User: The target is an Ig-like domain-containing protein from Ixodidae, and the binder is a nanobody, numbered sequentially.

Target sequence: MVSEDRGSCRTPPLILPRASPAVTVVLTEGASADLPCDLGPRSDPAVKVWWHRADDPTTPLYTLDPPPGRRGNLMQARHSVAEPLRGRAHFSAVRRPALLSISSLRYEDHGLYVCNVEYKHGSRRSYDVELHIIGERRSRCC

Starting nanobody: DVQLQASGGGSVQAGGSLRLSCVASQNIFSLSSVGWYRQVPGSQRERVALIIKRLIIYAGSVEGRFTISRDNAKNSIYLQMNNLKPEDSAVYYCRAVRDEIYWGQGTQVTVSS

Computed backbone of the complex, before any changes:
Amino acid sequence: MVSEDRGSCRTPPLILPRASPAVTVVLTEGASADLPCDLGPRSDPAVKVWWHRADDPTTPLYTLDPPPGRRGNLMQARHSVAEPLRGRAHFSAVRRPALLSISSLRYEDHGLYVCNVEYKHGSRRSYDVELHIIGERRSRCC
Amino acid sequence: DVQLQASGGGSVQAGGSLRLSCVASQNIFSLSSVGWYRQVPGSQRERVALIIKRLIIYAGSVEGRFTISRDNAKNSIYLQMNNLKPEDSAVYYCRAVRDEIYWGQGTQVTVSS
């Protein structure tokens, strides 16, 4: 029996809507990571891509969002990078698989990342990447 | 050298329960991300349940039916599987990630309707 919940500090279990094969990247602090994202088949081109931590889906870390009226062209998309990754990350959508590169890795980067891909007709796919930074440390409460 | 040994599989009728166990040869689970995966022939291995840091994650297809747990004192992780369905039939593998990715050899679960 393992208890992850101690009174007022708890993390409820998270349900991911898709059971995808987890890609796992194992690295040390200070290294650079490439997190793959499967943009899906070329016959259904992606129109938007965004990354978030699995446990924080309302806080995008990196977004590739096309300008209004320009669906289906990620080459014209605006790159938005949130504070934890600002200055350390770049997402390239030209390669297969597409890669989110993160440099100068910190232990706090350890975790599960979700890449979401939206297609022209509104369908979506998600691709999970586990980034494991060697030397996992326990939190006192969370 | 780390060895993971999964056990507890078997045949069960739909609606039944099974409990899978995975024992490590070294005290590894306390510092690892740990999980259960499953695979049917011809398909990729899929994640069923994962503990990473303090986060527990389940596949949507097993929501409310499966529970992962970790017992660091016994150097073991478990998967309690309730209300089993024929779609849950697969080989189940335990996994741990510390400095490398370690896999168990798998245990077969067969659910008949």

Nothing here has been made or assayed, so all structures and binding effects are predictions.

What does L to F at binder position 31 do?

Model: Predicted affinity is much lower. L31 in CDR1 only grazes the target's E136, yet the larger aromatic ring leaves the variant without a reliable pose. So faint a contact does not explain the drop.

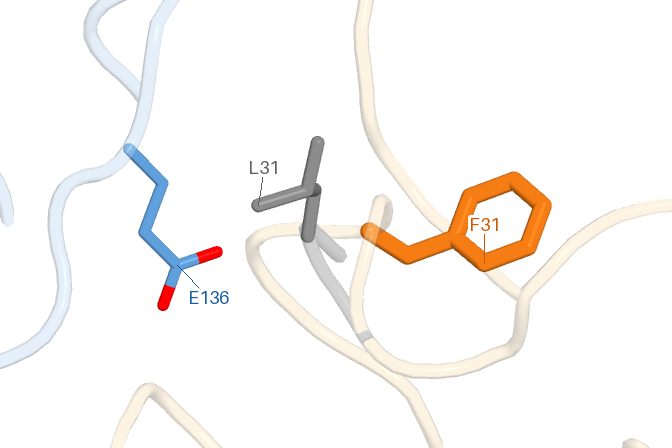
L to F at 31 near E136, overlaid on the parent's pose, with the old side chain gray, the new one orange and target residues blue. Throughout, dashed lines are the polar contacts of just the one model drawn; the text goes by what most predictions agree on, which may be fewer bonds.

User: And S to A at position 32?

Model: This is expected to hurt badly. S32 in CDR1 has no stable target contact, but the model cannot place the alanine variant with confidence. The hydroxyl may support the loop's shape.

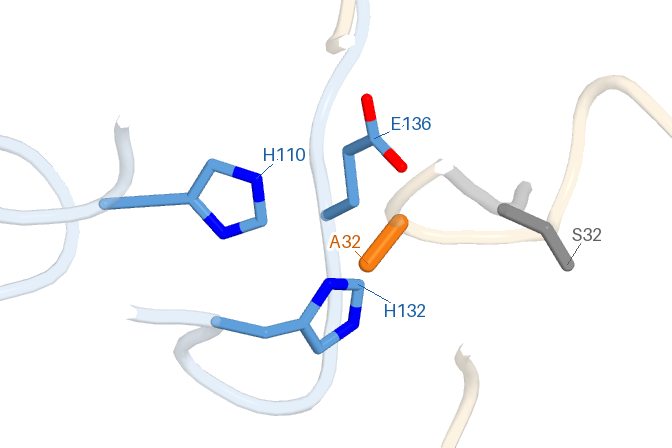
S to A at 32, overlaid near target H110, H132 and E136.

User: What about I to F at position 52 with R to E at 98?

Model: Predicted binding is sharply reduced, and no dependable pose emerges. In the parent sequence, I52 in CDR2 rests against target H110, G111, L112 and E130, while the backbone of R98 in CDR3 hydrogen-bonds to target H132. Either added bulk or reversed charge could be responsible.

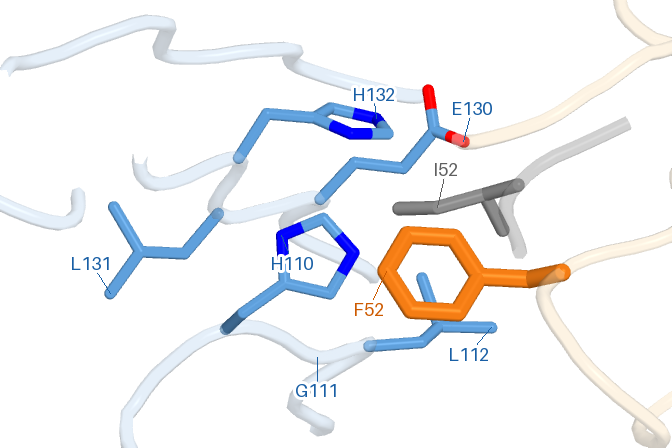
I to F at 52 beside target H110, G111, L112 and E130.

User: S to L at position 33 with R to H at 95?

Model: The variant is far inferior by the score, and its placement is uncertain. S33 hydrogen-bonds to target E130, and R95 in CDR3 forms a salt bridge with that glutamate and a hydrogen bond to T24. Leucine has no hydroxyl, and histidine is shorter and mostly neutral, so E130 probably loses both partners.

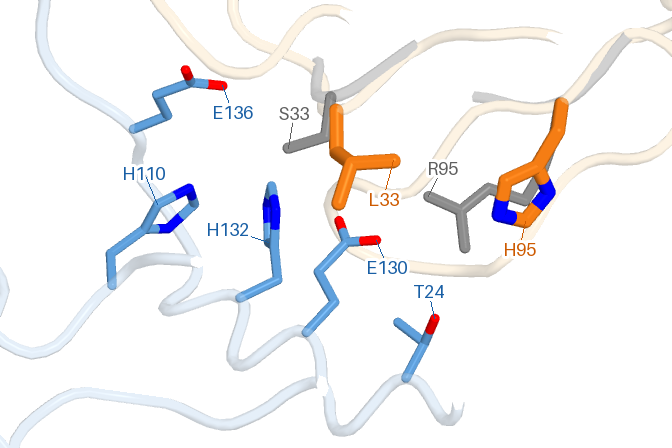
S to L at 33 and R to H at 95, overlaid near target T24 and E130.

User: R to L at position 95 with R to K at 98?

Model: Predicted affinity is far lower, with no convincing pose. Lysine keeps the charge at 98, but leucine cannot make R95's polar bonds to target T24 and E130. That makes position 95 the likelier cause, though it is not isolated.

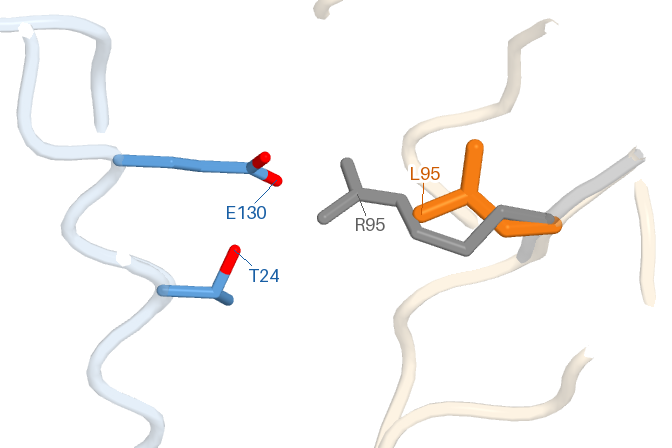
R to L at 95, overlaid near target T24 and E130.

User: How does I to D at position 56 fare?

Model: Predicted binding is essentially unchanged, so the parent sequence stays. This CDR2 residue loses its packing on target P13 but keeps its backbone hydrogen bond to L14, which seems to matter more.

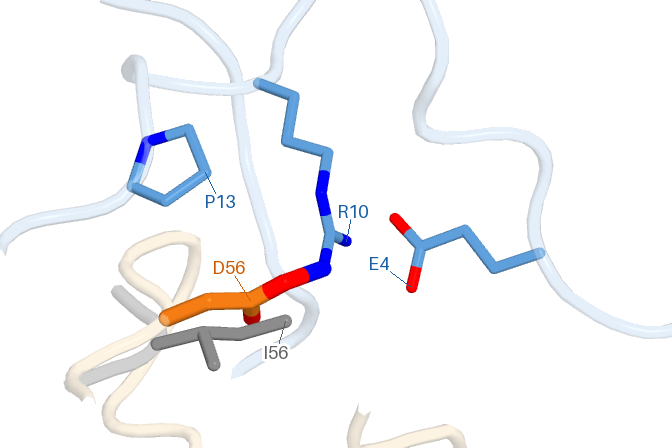
I to D at 56 near target E4, R10 and P13.

User: L to H at position 50 with I to Y at 52?

Model: The pair is expected to hurt severely, and the pose becomes unreliable. L50 in CDR2 only brushes target E130, whereas I52 fits against G111, L112 and their neighbors. Both variants with an aromatic at 52 fare poorly, suggesting limited room, though each carries another substitution.

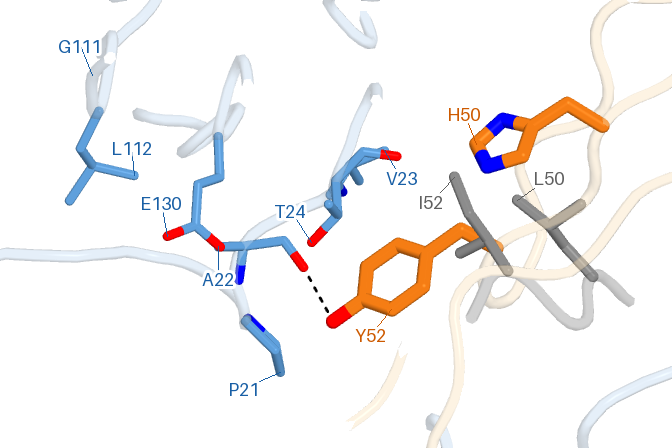
L to H at 50 and I to Y at 52 near target G111, L112 and E130.

User: I to T at position 56 with I to M at 57?

Model: Predicted binding is reduced. T56 keeps the backbone bond to target L14 but loses P13, while M57 adds A54 to its contacts with L14, L16 and L112. Nearby, binder Y58 loses its packing on target I15, and binder G60 its backbone bond to L16, so this stretch may sit less snugly.

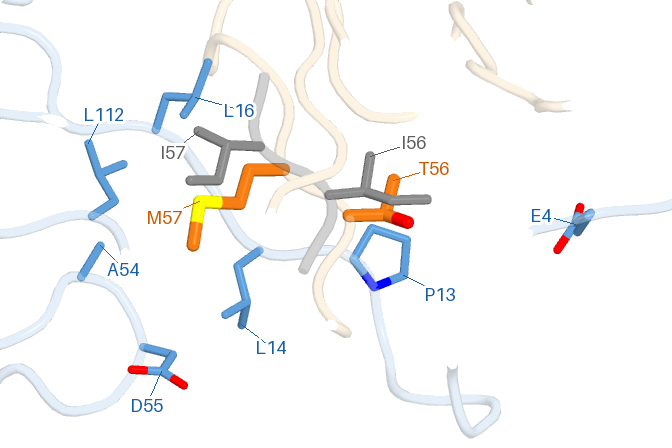
I to T at 56 and I to M at 57 near target P13, L14, L16 and A54.

User: I to L at position 52 with K to R at 53?

Model: Predicted affinity is higher, and this becomes the parent sequence. L52 keeps target H110, G111 and L112 but leaves E130. K53 only leaned on H110, whereas R53 also hydrogen-bonds to it, packs against Y107 and bonds to the backbones of Y107 and I133. Arginine's multiple donors plausibly drive the gain, although leucine may contribute.

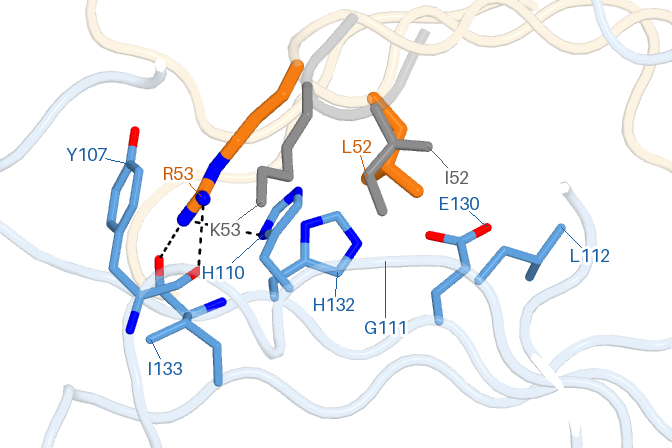
I to L at 52 and K to R at 53 near target Y107, H110 and I133.

User: L to G at position 50 with R to Q at 95?

Model: By the score this is greatly inferior, and it finds no settled pose. Glycine removes a side chain that skims target E130, and neutral glutamine cannot replace R95's salt bridge there. Every variant lacking R95 does poorly, though always with a second substitution.

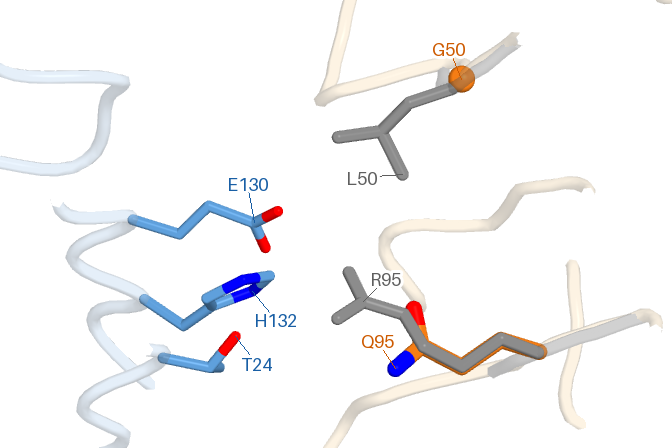
L to G at 50 and R to Q at 95, overlaid near target T24 and E130.

User: L to R at position 31 with Y to F at 58?

Model: Predicted binding is improved, and both substitutions are carried forward. L31 has no lasting contact in the parent sequence, but R31 forms a salt bridge with target E136. F58 retains tyrosine's packing on target P13 and I15 and its backbone bonds to L14 and L16, so the hydroxyl looks dispensable. Binder R47 and L50 also gain packing on E130, and L52 on H132, so the salt bridge may be only part of the reason.

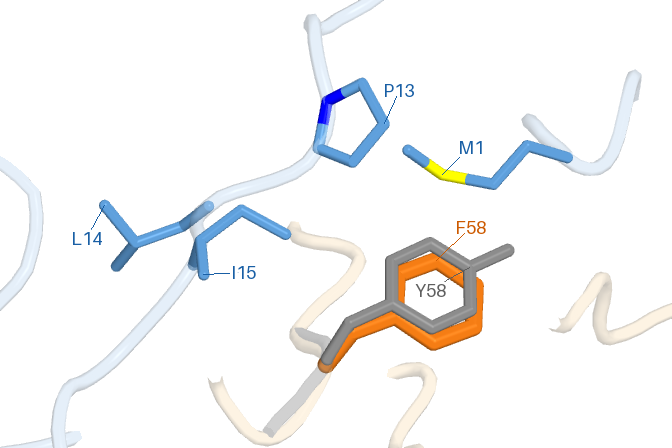
Y to F at 58 beside target P13, L14 and I15.

User: R to K at position 31 with I to L at 101?

Model: Predicted affinity is lower. K31 hardly reaches target E136, losing the salt bridge, and L101 in CDR3 keeps T24 but loses V26. Other contacts shift too, so neither substitution can be singled out.

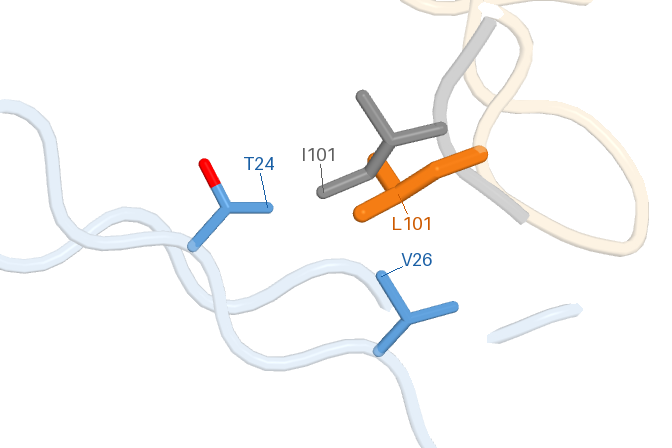
I to L at 101 near target T24 and V26.

User: R to H at position 53 with R to I at 54?

Model: Predicted binding is strongly reduced. H53 trades arginine's network with target Y107, H110 and I133 for contacts with R137. I54 loses a backbone bond to target T11 and moves from C141 to C142. Binder Y37 and R47 also let go of E130, but the dismantled R53 network seems the likelier cause.

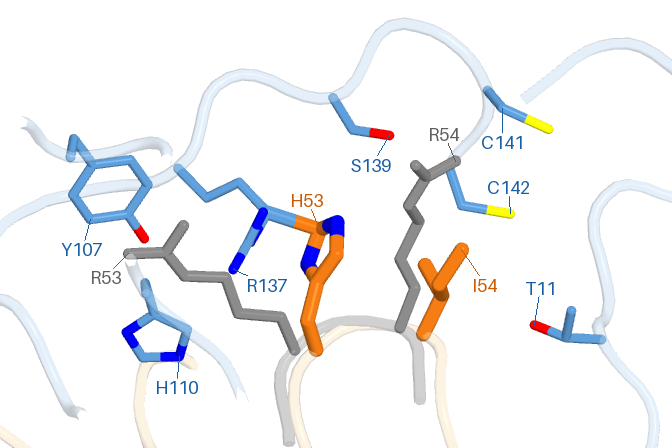
R to H at 53 and R to I at 54 near target Y107, H110, R137 and C142.

User: I to F at position 57?

Model: This is expected to help, and it joins the parent sequence. F57 keeps target L14, L16 and L112 and adds A54. Methionine also reached A54, so the flat, rigid ring may simply fit this hydrophobic patch better. Binder S33 gains a hydrogen bond to H110, and framework E46 and R47 gain packing on A19 and L16, while Y37 and R47 lose E130.

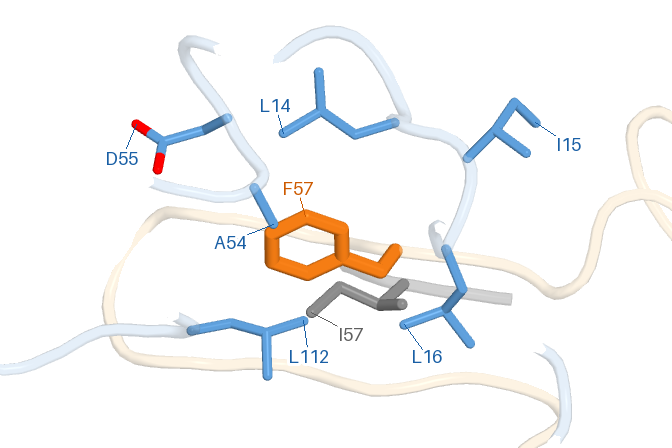
I to F at 57 among target L14, L16, A54 and L112.

User: R to E at position 98 on its own?

Model: Predicted affinity is much lower, with no trustworthy pose. R98 bonds to target H132 through its backbone, so that contact alone does not explain the loss. Glutamate may be repelled by the acidic surface around E130 and E136.

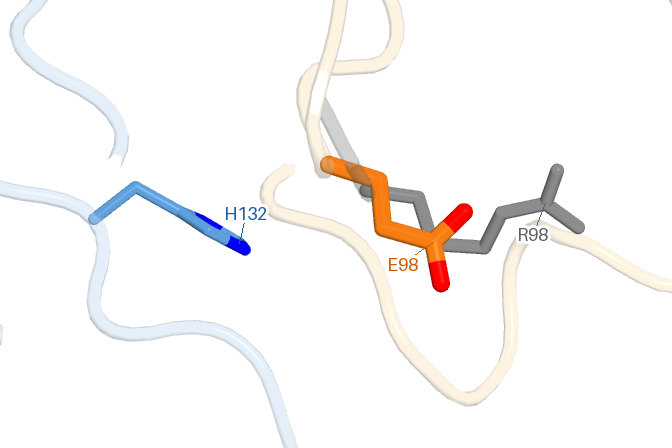
R to E at 98, overlaid near target H132.

User: S to G at position 32 with S to Y at 33?

Model: The variant is markedly inferior by the score and cannot be placed reliably. S32 lightly touches target H132, and S33 hydrogen-bonds to H110 and H132. Tyrosine may crowd this spot, and glycine may loosen the loop.

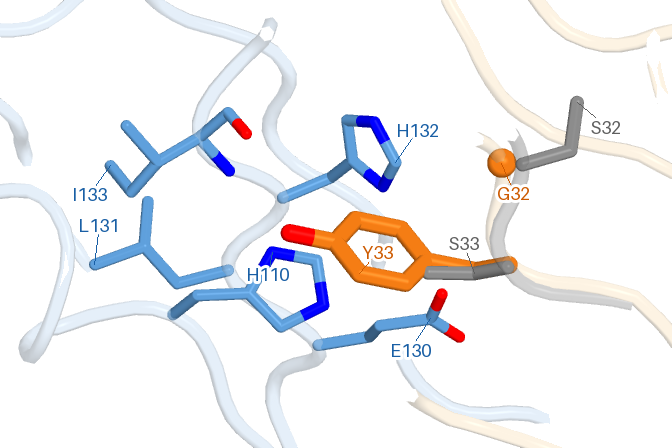
S to G at 32 and S to Y at 33, overlaid near target H110 and H132.

User: I to N at position 56?

Model: Predicted binding is about the same, and the parent sequence is kept. Like isoleucine and aspartate, asparagine makes the backbone bond to target L14.

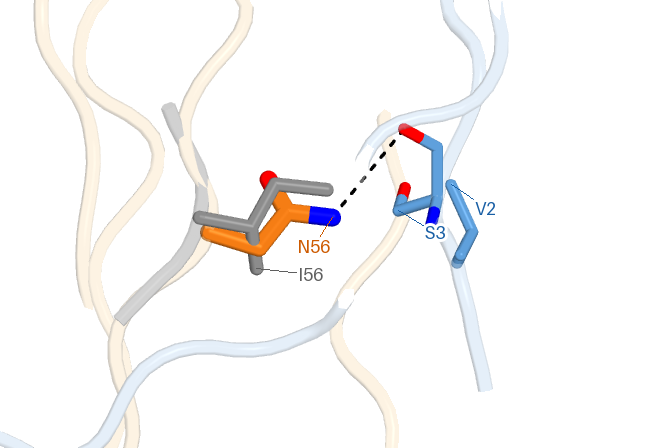
I to N at 56 near target V2 and S3.

User: Which design is best overall, and what does this target want?

Model: The best carries R31, L52, R53, F57 and F58, and its predicted affinity is far higher than the starting nanobody's.

Final sequence: DVQLQASGGGSVQAGGSLRLSCVASQNIFSRSSVGWYRQVPGSQRERVALILRRLIFFAGSVEGRFTISRDNAKNSIYLQMNNLKPEDSAVYYCRAVRDEIYWGQGTQVTVSS

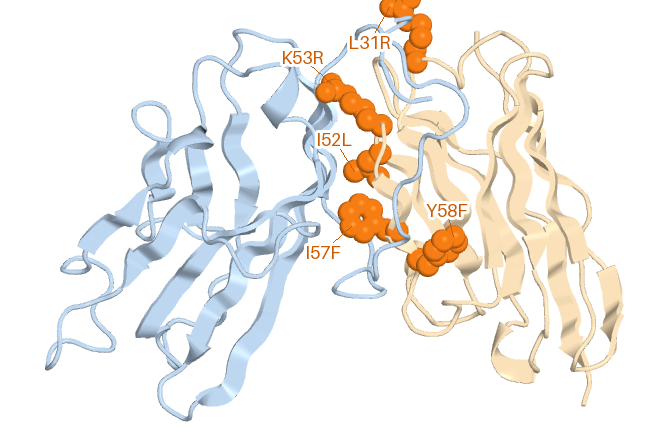
The final complex, with the target pale blue, the binder pale orange and substituted side chains as orange spheres.

The predictions favor a binder whose backbone pairs with target L14 and L16 through positions 56 and 58, with phenylalanine at 57 on the hydrophobic patch. Position 56 tolerates polar side chains. An aliphatic residue suits 52, and small serines suit 32 and 33.

Arginines are favored at 95 for target E130 and T24, at 53 for Y107, H110 and I133, and at 31 near E136, though that salt bridge is only a packing contact in the final model. Framework R47, never varied, grips the target's L16 to P21 loop and D128.

The predictions argue against glutamate at 98, phenylalanine at 31 and alanine at 32. Paired substitutions also warn, less firmly, against bulk at 33, aromatics at 52 and losing arginine at 53 or 95.